A binder at this site faced a mixed chemical problem. The surface, on ribosomal RNA small subunit methyltransferase D from Cellvibrionales, offered a strand with exposed backbone hydrogen-bonding groups, flanked by charged side chains in one direction and a largely hydrophobic patch in the other. Covering it meant burying nonpolar surface while finding partners for the polar groups that lost their water. The binder was a 121-residue nanobody, numbered here sequentially along its chain and not by an antibody scheme. All structures and binding outcomes were computed, and none was tested by experiment.

The target sequence was: MKTSNRIRIIGGHWRSRHLRFAPTKSLRPSGDRTRERVFNWLREKIIGAQCIDLFAGSGALAFEALSRGAKSCLAVDNDPQTIGWLRYNSNRLRAQNLTIVESDSCLLVAKPPMQPANIVFLDPPFNTYSITELCQELETQQWLLPEAMIYVESSRTEADLCTPENWMLWRHKITGRVDIRLYRRSGTKP

The starting nanobody was: QVQLVESGGGLVQAGGSLRLSCAASGYTGSIKAAGWFRQAPGKEREGVAAMLFILGFTLYADSVKGRFTISRDKGKNTVYLQMDSLKPEDTATYYCAAGTTVSLRDHYDQWGQGTQVTVSS

A model of the two together, with the target as the first chain:
């Protein structure tokens, strides 16, 4: 059994529990320090939040959100082996508020949801998706509640990110080759 | 526990239509997604359509896109498969499945007993 395919849940009621995941080249879990930082940024928003993790991978962000008190999380991934491990981890942790979707996130966000989200995580594999187009679809298709928070993780070397005009960059950090941003969506409506 | 009962199968001529129903009964509170699968004799069971309830998000196998439509009546705890422009190769036993994961793969926790669809030329 390989322990190298494990990632730790840092805080909340699953603190110190581990997630298992597939050893694929396209799956790159966020590091402990990055996740701690992101969830420190979200500490005033996470309790009771309806979250979406559009590129769930190991589920590191999705499970951390639920561990810290999110009301629900939708975890999306298009890799069958990754979905298998998400289901495995969900069963082990009895994560009743996790919903798993095997699909391409571009297909998912191209249609309006029945219930928009408070927090969205966008951590696609580097150089695979237009993050700008996903951000525009999230806004256009009404996936976001007023004051929703949007986390974006990208490579420093990827093209400039262009987000909807009503998204304000609230937190920003570059560490090594990784650029992480947290946006707050304006709740102003007609 | 949850019980799933399919209905609406039968014999139909090529080009025709059928509407399958999947009624859920019992303890349904944890169900978030439904899917339709089919299995022809001597073949593996394959996903046909799936739906995530809270988002209305749907998935379809390429072989049925544009011809089949999955839908749900929340008030009746019933999921439907509208099958139009039926072809002889659609002949199969059709199964309803339900669970917490939406997928065209066999990731579902609950399964019906199936209903036969036969498409004659």
């Amino acid at each position: 059994m390989k322990t190298s395919n494990r990632i730790r849940i840092i805080g909340g009621h699953w603190r110190s529990r581990h997630l298992r995941f597939a050893p694929t080249k396209s799956l790159r879990p966020s590091g402990d320090r990055t996740r701690e930082r992101v969830f420190n940024w979200l500490r005033e928003k996470i309790i009771g939040a309806q979250c979406i993790d559009l590129f769930a991978g190991s589920g590191a962000l999705a499970f951390e959100a639920l561990s810290r008190g999110a009301k629900s999380c939708l975890a999306v991934d298009n890799d069958p082996q990754t979905i298998g491990w998400l289901r495995y981890n969900s069963n082990r942790l009895r994560a009743q508020n996790l919903t798993i979707v095997e699909s391409d996130s571009c297909l998912l966000v191209a249609k309006p949801p029945m219930q928009p989200a408070n927090i969205v995580f966008l951590d696609p594999p580097f150089n695979t998706y237009s993050i700008t187009e996903l951000c525009q679809e999230l806004e256009t298709q009404q996936w976001l509640l007023p004051e929703a928070m949007i986390y974006v993780e990208s490579s420093r070397t990827e093209a400039d990110l262009c987000t909807p005009e009503n998204w304000m960059l609230w937190r920003h950090k570059i560490t090594g080759r990784v650029d992480i941003r947290l946006y707050r969506r304006s709740g102003t409506k007609p | 526990q949850v019980q799933l009962v399919e209905s609406g199968g039968g014999l139909v001529q090529a080009g025709g239509s059928l509407r399958l129903s999947c009624a859920a009964s019992g303890y349904t509170g944890s169900i978030k997604a439904a899917g339709w699968f089919r299995q022809a004799p001597g073949k593996e069971r394959e996903g046909v359509a799936a739906m995530l309830f809270i988002l209305g998000f749907t998935l379809y196998a390429d072989s049925v896109k544009g011809r089949f439509t999955i839908s749900r009546d929340k008030g009746k705890n019933t999921v439907y498969l509208q099958m139009d422009s039926l072809k002889p190769e659609d002949t199969a036993t059709y199964y309803c499945a339900a669970g917490t994961t939406v997928s065209l793969r066999d990731h579902y926790d609950q399964w019906g007993q199936g209903t036969q669809v036969t498409v004659s030329s």

In the starting model, the binder's CDR3 lay along the target strand, with its Val102 pairing backbone to backbone with target Ile100 and Glu102. Binder Arg105 and Asp109 formed salt bridges with target Glu102 and Arg87, respectively. CDR2 supplied Leu55 and Phe57 to the hydrophobic patch, and Lys32 of CDR1 reached the near end of the strand. In each round a script made one or more swaps in the working design, the best found up to then, and the variant was compared with it.

The first round, Lys32Gly/Ile54Phe, gave a poorer predicted binder. Lys32 had hydrogen-bonded to the backbone of target Gln96 and Leu98 and to Thr99, while Ile54 in CDR2 only grazed target Met114 and Gln115. The variant could not be placed reliably on the target. Glycine removed the lysine's donor group and phenylalanine added bulk at the margin, and either could have been responsible.

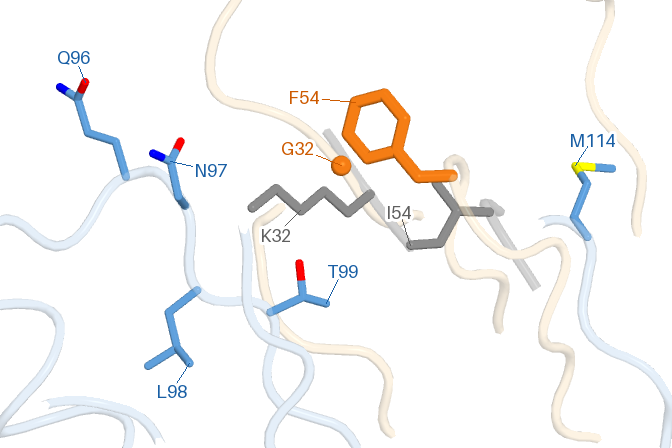
Lys32Gly/Ile54Phe near target Gln96, Leu98, Thr99 and Met114, with old side chains in gray, new ones in orange and target residues in blue. These views use one predicted model apiece and draw its polar contacts as dashes; the text goes by what most predictions agree on, which may be fewer bonds.

Phe53Leu, in CDR2, produced a better predicted binder and became the working design. The phenylalanine had only brushed target Met114, and the leucine made no consistent contact. Nearby, binder Leu55 gained contact with Met114, while Lys32 lost its hydrogen bond to target Thr99. The benefit may have come indirectly, through the way the loop settled.

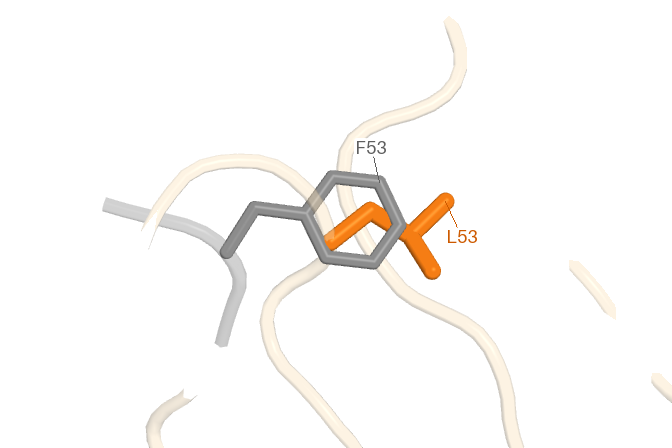
Phe53Leu, with no target residue close enough to be drawn.

With Phe57Tyr/Thr101Leu, the nanobody was a far poorer predicted binder. Phe57 had rested against target Val101, Ser103 and Leu108, and binder Thr101 in CDR3 had hydrogen-bonded to target Arg87 while touching Ile100. No dependable complex emerged. One swap brought a hydroxyl to a mostly nonpolar surface and the other removed one from beside a charge, but their effects could not be separated.

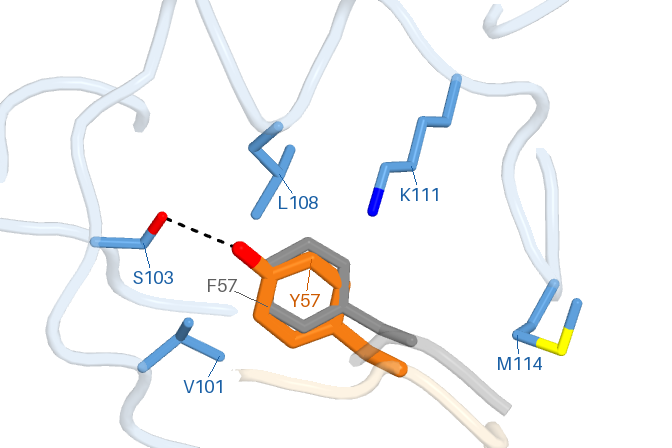
Phe57Tyr, with target Val101, Ser103, Leu108, Lys111 and Met114.

Thr101Ile alone left an equally good predicted binder, or nearly so, and was not retained. Isoleucine gave up the hydrogen bond to target Arg87 but kept the packing against Arg87 and Ile100 and added Ile83. Binder Phe57 lost contact with target Ser103, and binder His107 its packing against Arg87. The hydroxyl thus appeared dispensable when another β-branched side chain filled the space.

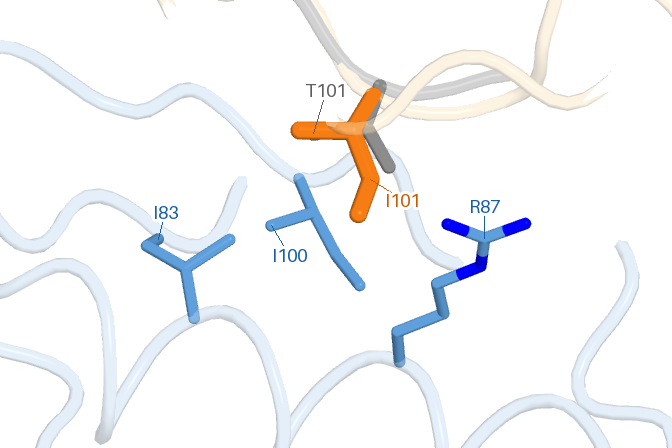
Thr101Ile, with target Ile83, Arg87 and Ile100.

The next swap, Leu52Phe, made a much poorer predicted binder. This CDR2 leucine had made only glancing contact with target Thr99, yet its replacement left the complex without a well-defined arrangement. So slight a contact did not explain the loss, though a rigid ring may have crowded the interface or disturbed the loop.

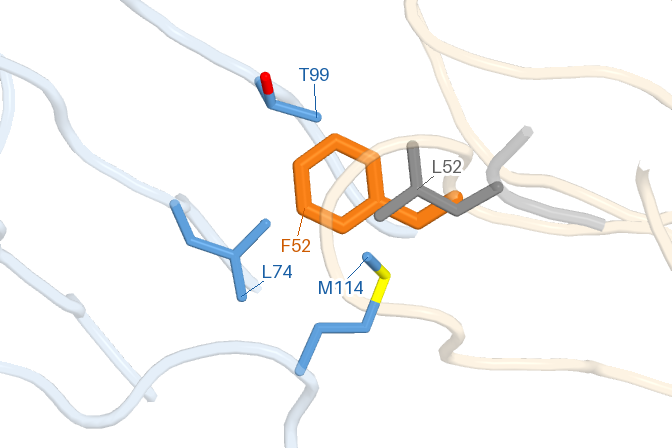
Leu52Phe, with target Leu74, Thr99 and Met114.

A far poorer predicted binder came from Thr101Gly/His107Gly. Both CDR3 residues had engaged target Arg87, and His107 had also lain against target Ile83 and hydrogen-bonded to Glu102. The variant had no reliable placement. Glycines would be expected both to strip away this packing and to loosen the loop, although the share of each swap was unknown.

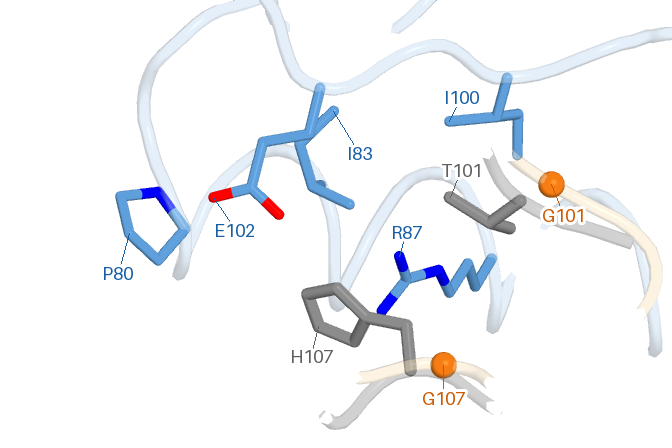
Thr101Gly/His107Gly, with target Pro80, Ile83, Arg87, Ile100 and Glu102.

Thr58Asp/Val102His was likewise a much poorer predicted binder. Thr58 in CDR2 had scarcely reached target Lys111, whereas binder Val102 made the strand pairing and leaned on target Val101. The modelled docking became uncertain. A polar imidazole might have suited that nonpolar neighbor badly, but the new aspartate could not be excluded as the cause.

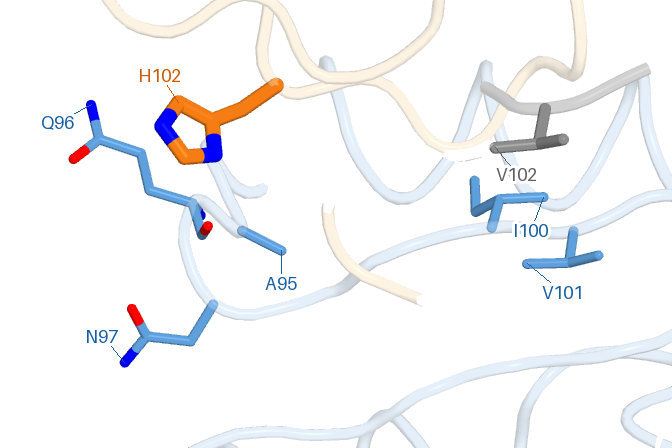
Val102His laid onto the earlier design's pose, with target Ala95, Gln96, Asn97, Ile100 and Val101.

The pair Thr58Tyr/Thr100Leu yielded a far poorer predicted binder. Both threonines were marginal to the interface, Thr58 near target Lys111 and Thr100, in CDR3, near target Arg87 and Ile100. The larger replacements gave no trustworthy complex. The old contacts offered little explanation, and crowding or altered loop shape remained conjectures.

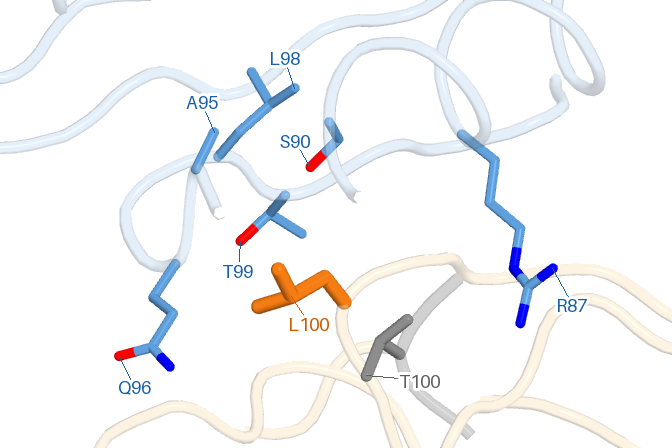
Thr100Leu, with target Arg87, Ser90, Ala95, Gln96, Leu98 and Thr99.

Ser103His, in CDR3, made the nanobody a much poorer predicted binder. The serine had sat against target Glu102 and hydrogen-bonded to it, and with histidine no convincing binding geometry was found. Histidine can also donate a hydrogen bond, so the difficulty plausibly lay in its size and reach, immediately beside the paired backbones.

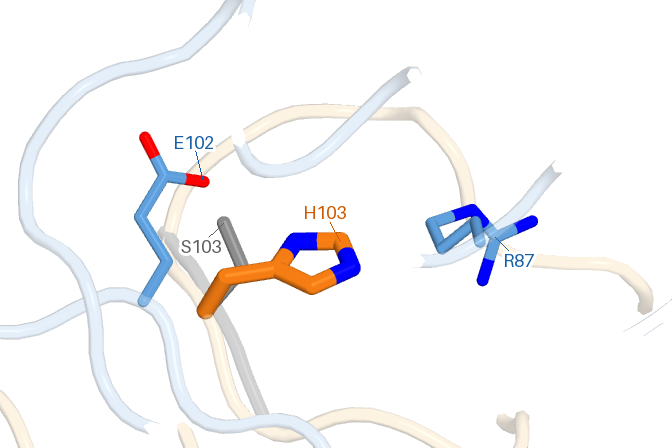
Ser103His laid onto the earlier design's pose, with target Arg87 and Glu102.

His107Arg gave a far better predicted binder and was carried forward. Arginine preserved the histidine's packing against target Ile83 and Arg87 and the backbone hydrogen bond to Arg87. It also replaced the hydrogen bond to target Glu102 with a salt bridge and reached the backbone of Pro80. Its long chain and charged tip seemed well matched to a nonpolar helix surface leading to an acidic residue, enough to outweigh the nearby positive charge of Arg87.

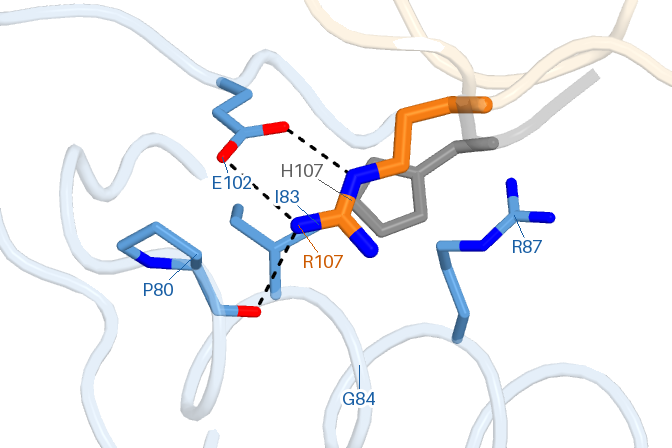
His107Arg, with target Pro80, Ile83, Gly84, Arg87 and Glu102.

Ser103His was then applied to the new working design, and the result was a far poorer predicted binder. The serine's close hydrogen-bonded contact with target Glu102 again gave way to an unresolved complex. Binder Arg107 evidently could not compensate, which strengthened the inference that histidine fitted this position badly.

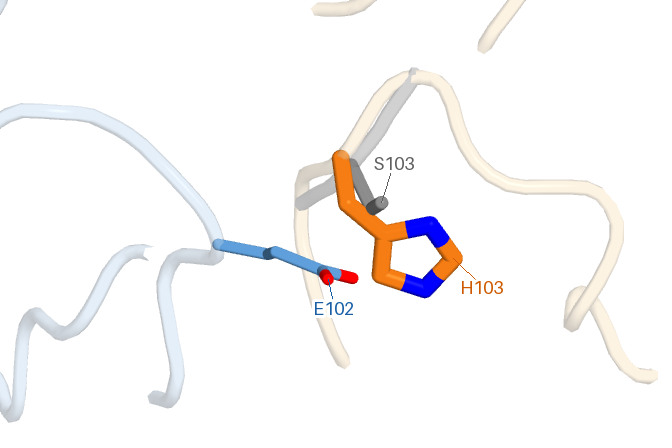
Ser103His laid onto the earlier design's pose, with target Glu102.

After Ile54Val the nanobody was neither a better nor a poorer predicted binder to any clear degree, and the swap was set aside. Isoleucine had just skimmed target Met114, and valine had no persistent partner. The extra carbon apparently contributed little at this edge.

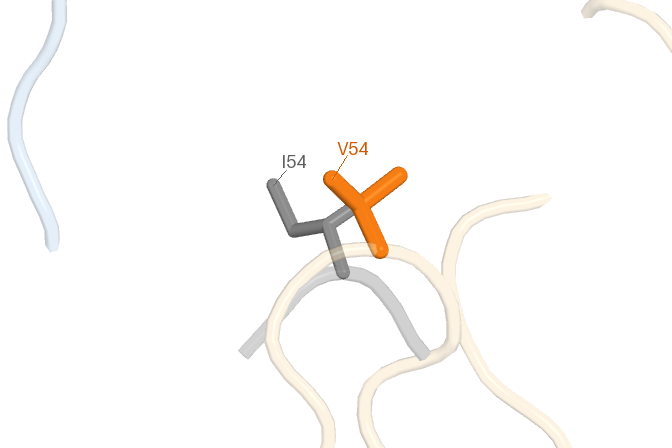
Ile54Val, with no target residue near enough to be drawn.

Arg107Asn resulted in a poorer predicted binder. Asparagine still touched target Arg87 and hydrogen-bonded to it and to Glu102, and binder Asp109 regained a salt bridge with Arg87. However, the short, neutral side chain lost the contacts with target Pro80 and Ile83 and the salt bridge to Glu102. Together with the histidine result, this suggested that reach and charge mattered beyond hydrogen bonding alone.

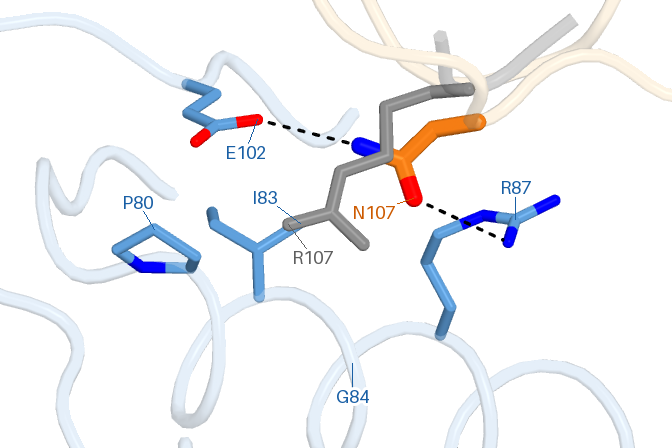
Arg107Asn, with target Pro80, Ile83, Gly84, Arg87 and Glu102.

Combining Ile54Val/Val102Phe produced a better predicted binder, which became the working design. Phe102 kept the backbone pairing with target Ile100 and Glu102 and the contact with Val101, while Val54 lay loosely near target Leu74, Met114 and Gln115. Binder Leu52 now met target Val101, and Leu55 met Leu74 and Trp143. In exchange, Phe57 left target Val101 and Ser103, and Lys32 lost its bond to the Leu98 backbone. Since Ile54Val alone had been neutral, the gain probably depended on the phenylalanine, whose ring may have reorganized the hydrophobic packing.

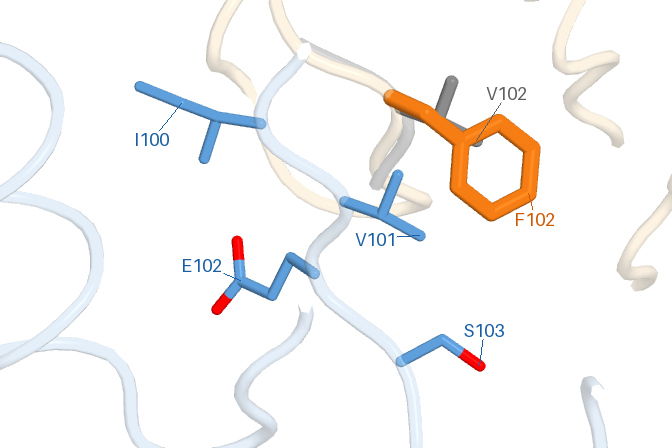
Val102Phe, with target Ile100, Val101, Glu102 and Ser103.

Gly56Ala/Phe57Ile, both in CDR2, was a poorer predicted binder. Position 56 stayed in faint contact with target Met114. Phe57 had spanned target Leu107, Leu108 and Lys111, whereas isoleucine reached Leu108 and Trp143. Binder Leu55 lost Trp143, Leu52 shifted from target Val101 to Thr99, and Lys32 recovered its bond to Leu98. The broad ring may have covered the helix better, although replacing glycine could also have strained the loop.

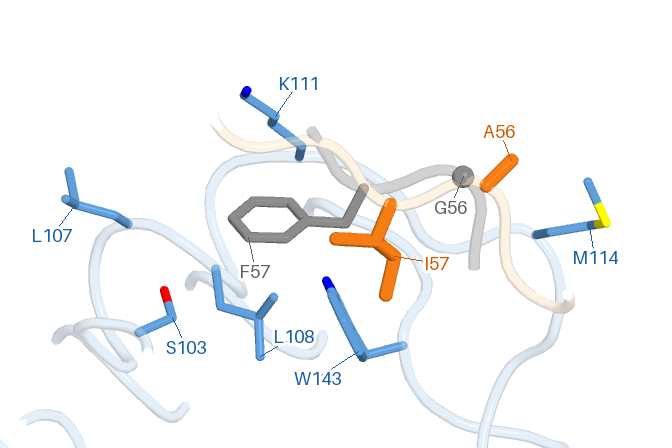
Gly56Ala/Phe57Ile, with target Ser103, Leu107, Leu108, Lys111, Met114 and Trp143.

The swaps Leu55Ser/Ser103Asp left a much poorer predicted binder. Leu55 had nestled against target Leu74 and Trp143, with a backbone hydrogen bond to Met114, and binder Ser103 had bonded to target Glu102. No stable placement was obtained. Serine withdrew a hydrophobic side chain from the patch, and aspartate set a negative charge beside the glutamate, so either change might have sufficed.

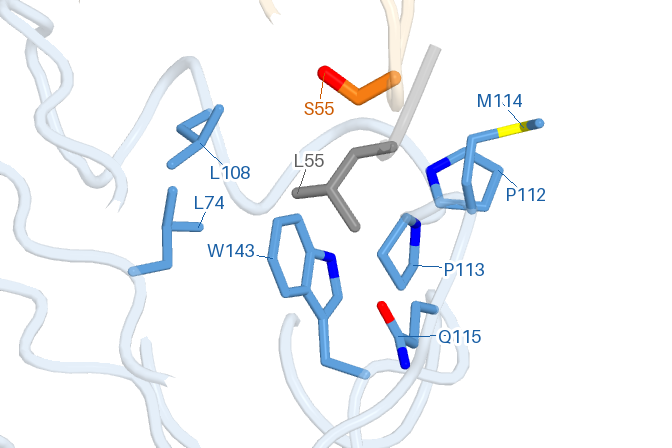
Leu55Ser, with target Leu74, Leu108, Pro113, Met114 and Trp143 among the residues drawn.

Leu53Phe/Thr58Ala made a better predicted binder, and both swaps were kept. The restored Phe53 lightly touched target Met114, where leucine had lacked a regular partner, and Ala58 remained as peripheral to target Lys111 as the threonine had been. Binder Val54 settled against target Leu74 and Gln115, and Lys32 regained its hydrogen bond to the Leu98 backbone. The effect seemed indirect and could not be assigned to either swap. Because leucine had earlier been preferred at position 53, the choice there may have depended on the surrounding residues.

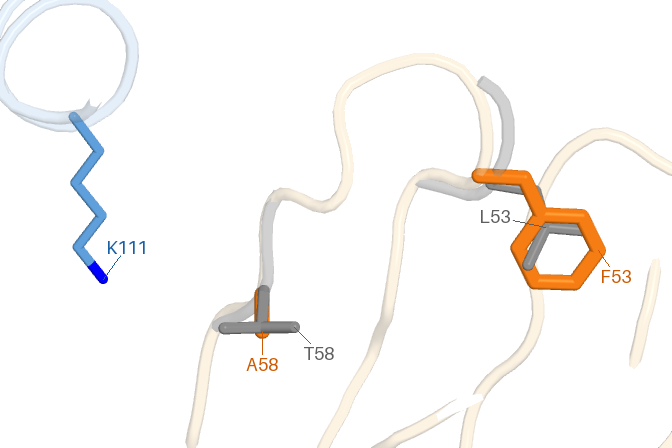
Leu53Phe/Thr58Ala, with target Lys111.

This design was the best overall and a far better predicted binder than the starting nanobody, with a confidently modelled interface. It differed from the start by Ile54Val/Thr58Ala/Val102Phe/His107Arg.

Its sequence was: QVQLVESGGGLVQAGGSLRLSCAASGYTGSIKAAGWFRQAPGKEREGVAAMLFVLGFALYADSVKGRFTISRDKGKNTVYLQMDSLKPEDTATYYCAAGTTFSLRDRYDQWGQGTQVTVSS

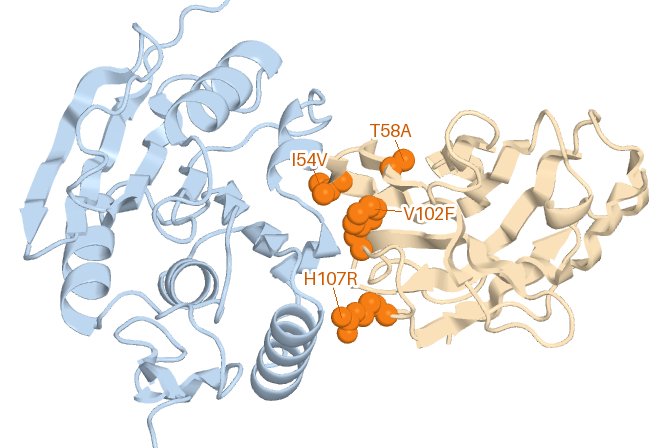
The whole final complex, with the target in pale blue, the binder in pale orange and the side chains that differ from the start as orange spheres.

Taken together, the predictions favored a CDR3 that paired its backbone with target Ile100 and Glu102 and presented a hydrophobic side chain, best phenylalanine, at binder position 102. Around target Glu102 they favored a small hydrogen-bonding serine at 103 and a long, positive arginine at 107, with Arg105 supplying a further salt bridge throughout the comparison of first and final designs. Binder position 101 accepted threonine or isoleucine beside target Arg87. The best model covered the hydrophobic patch with binder Leu52, Val54, Leu55 and Phe57, and used Lys32 to satisfy the target backbone at Gln96 and Leu98, though Lys32, Leu55 and Phe57 were never varied alone.

The clearest things to avoid, according to the predictions, were phenylalanine at binder position 52, histidine at 103 and a shorter, neutral residue at 107. Paired swaps argued more tentatively against glycines in place of contacting side chains, polar residues at 55 or 102, an acid facing target Glu102, and added bulk at positions that seemed only marginal to the interface.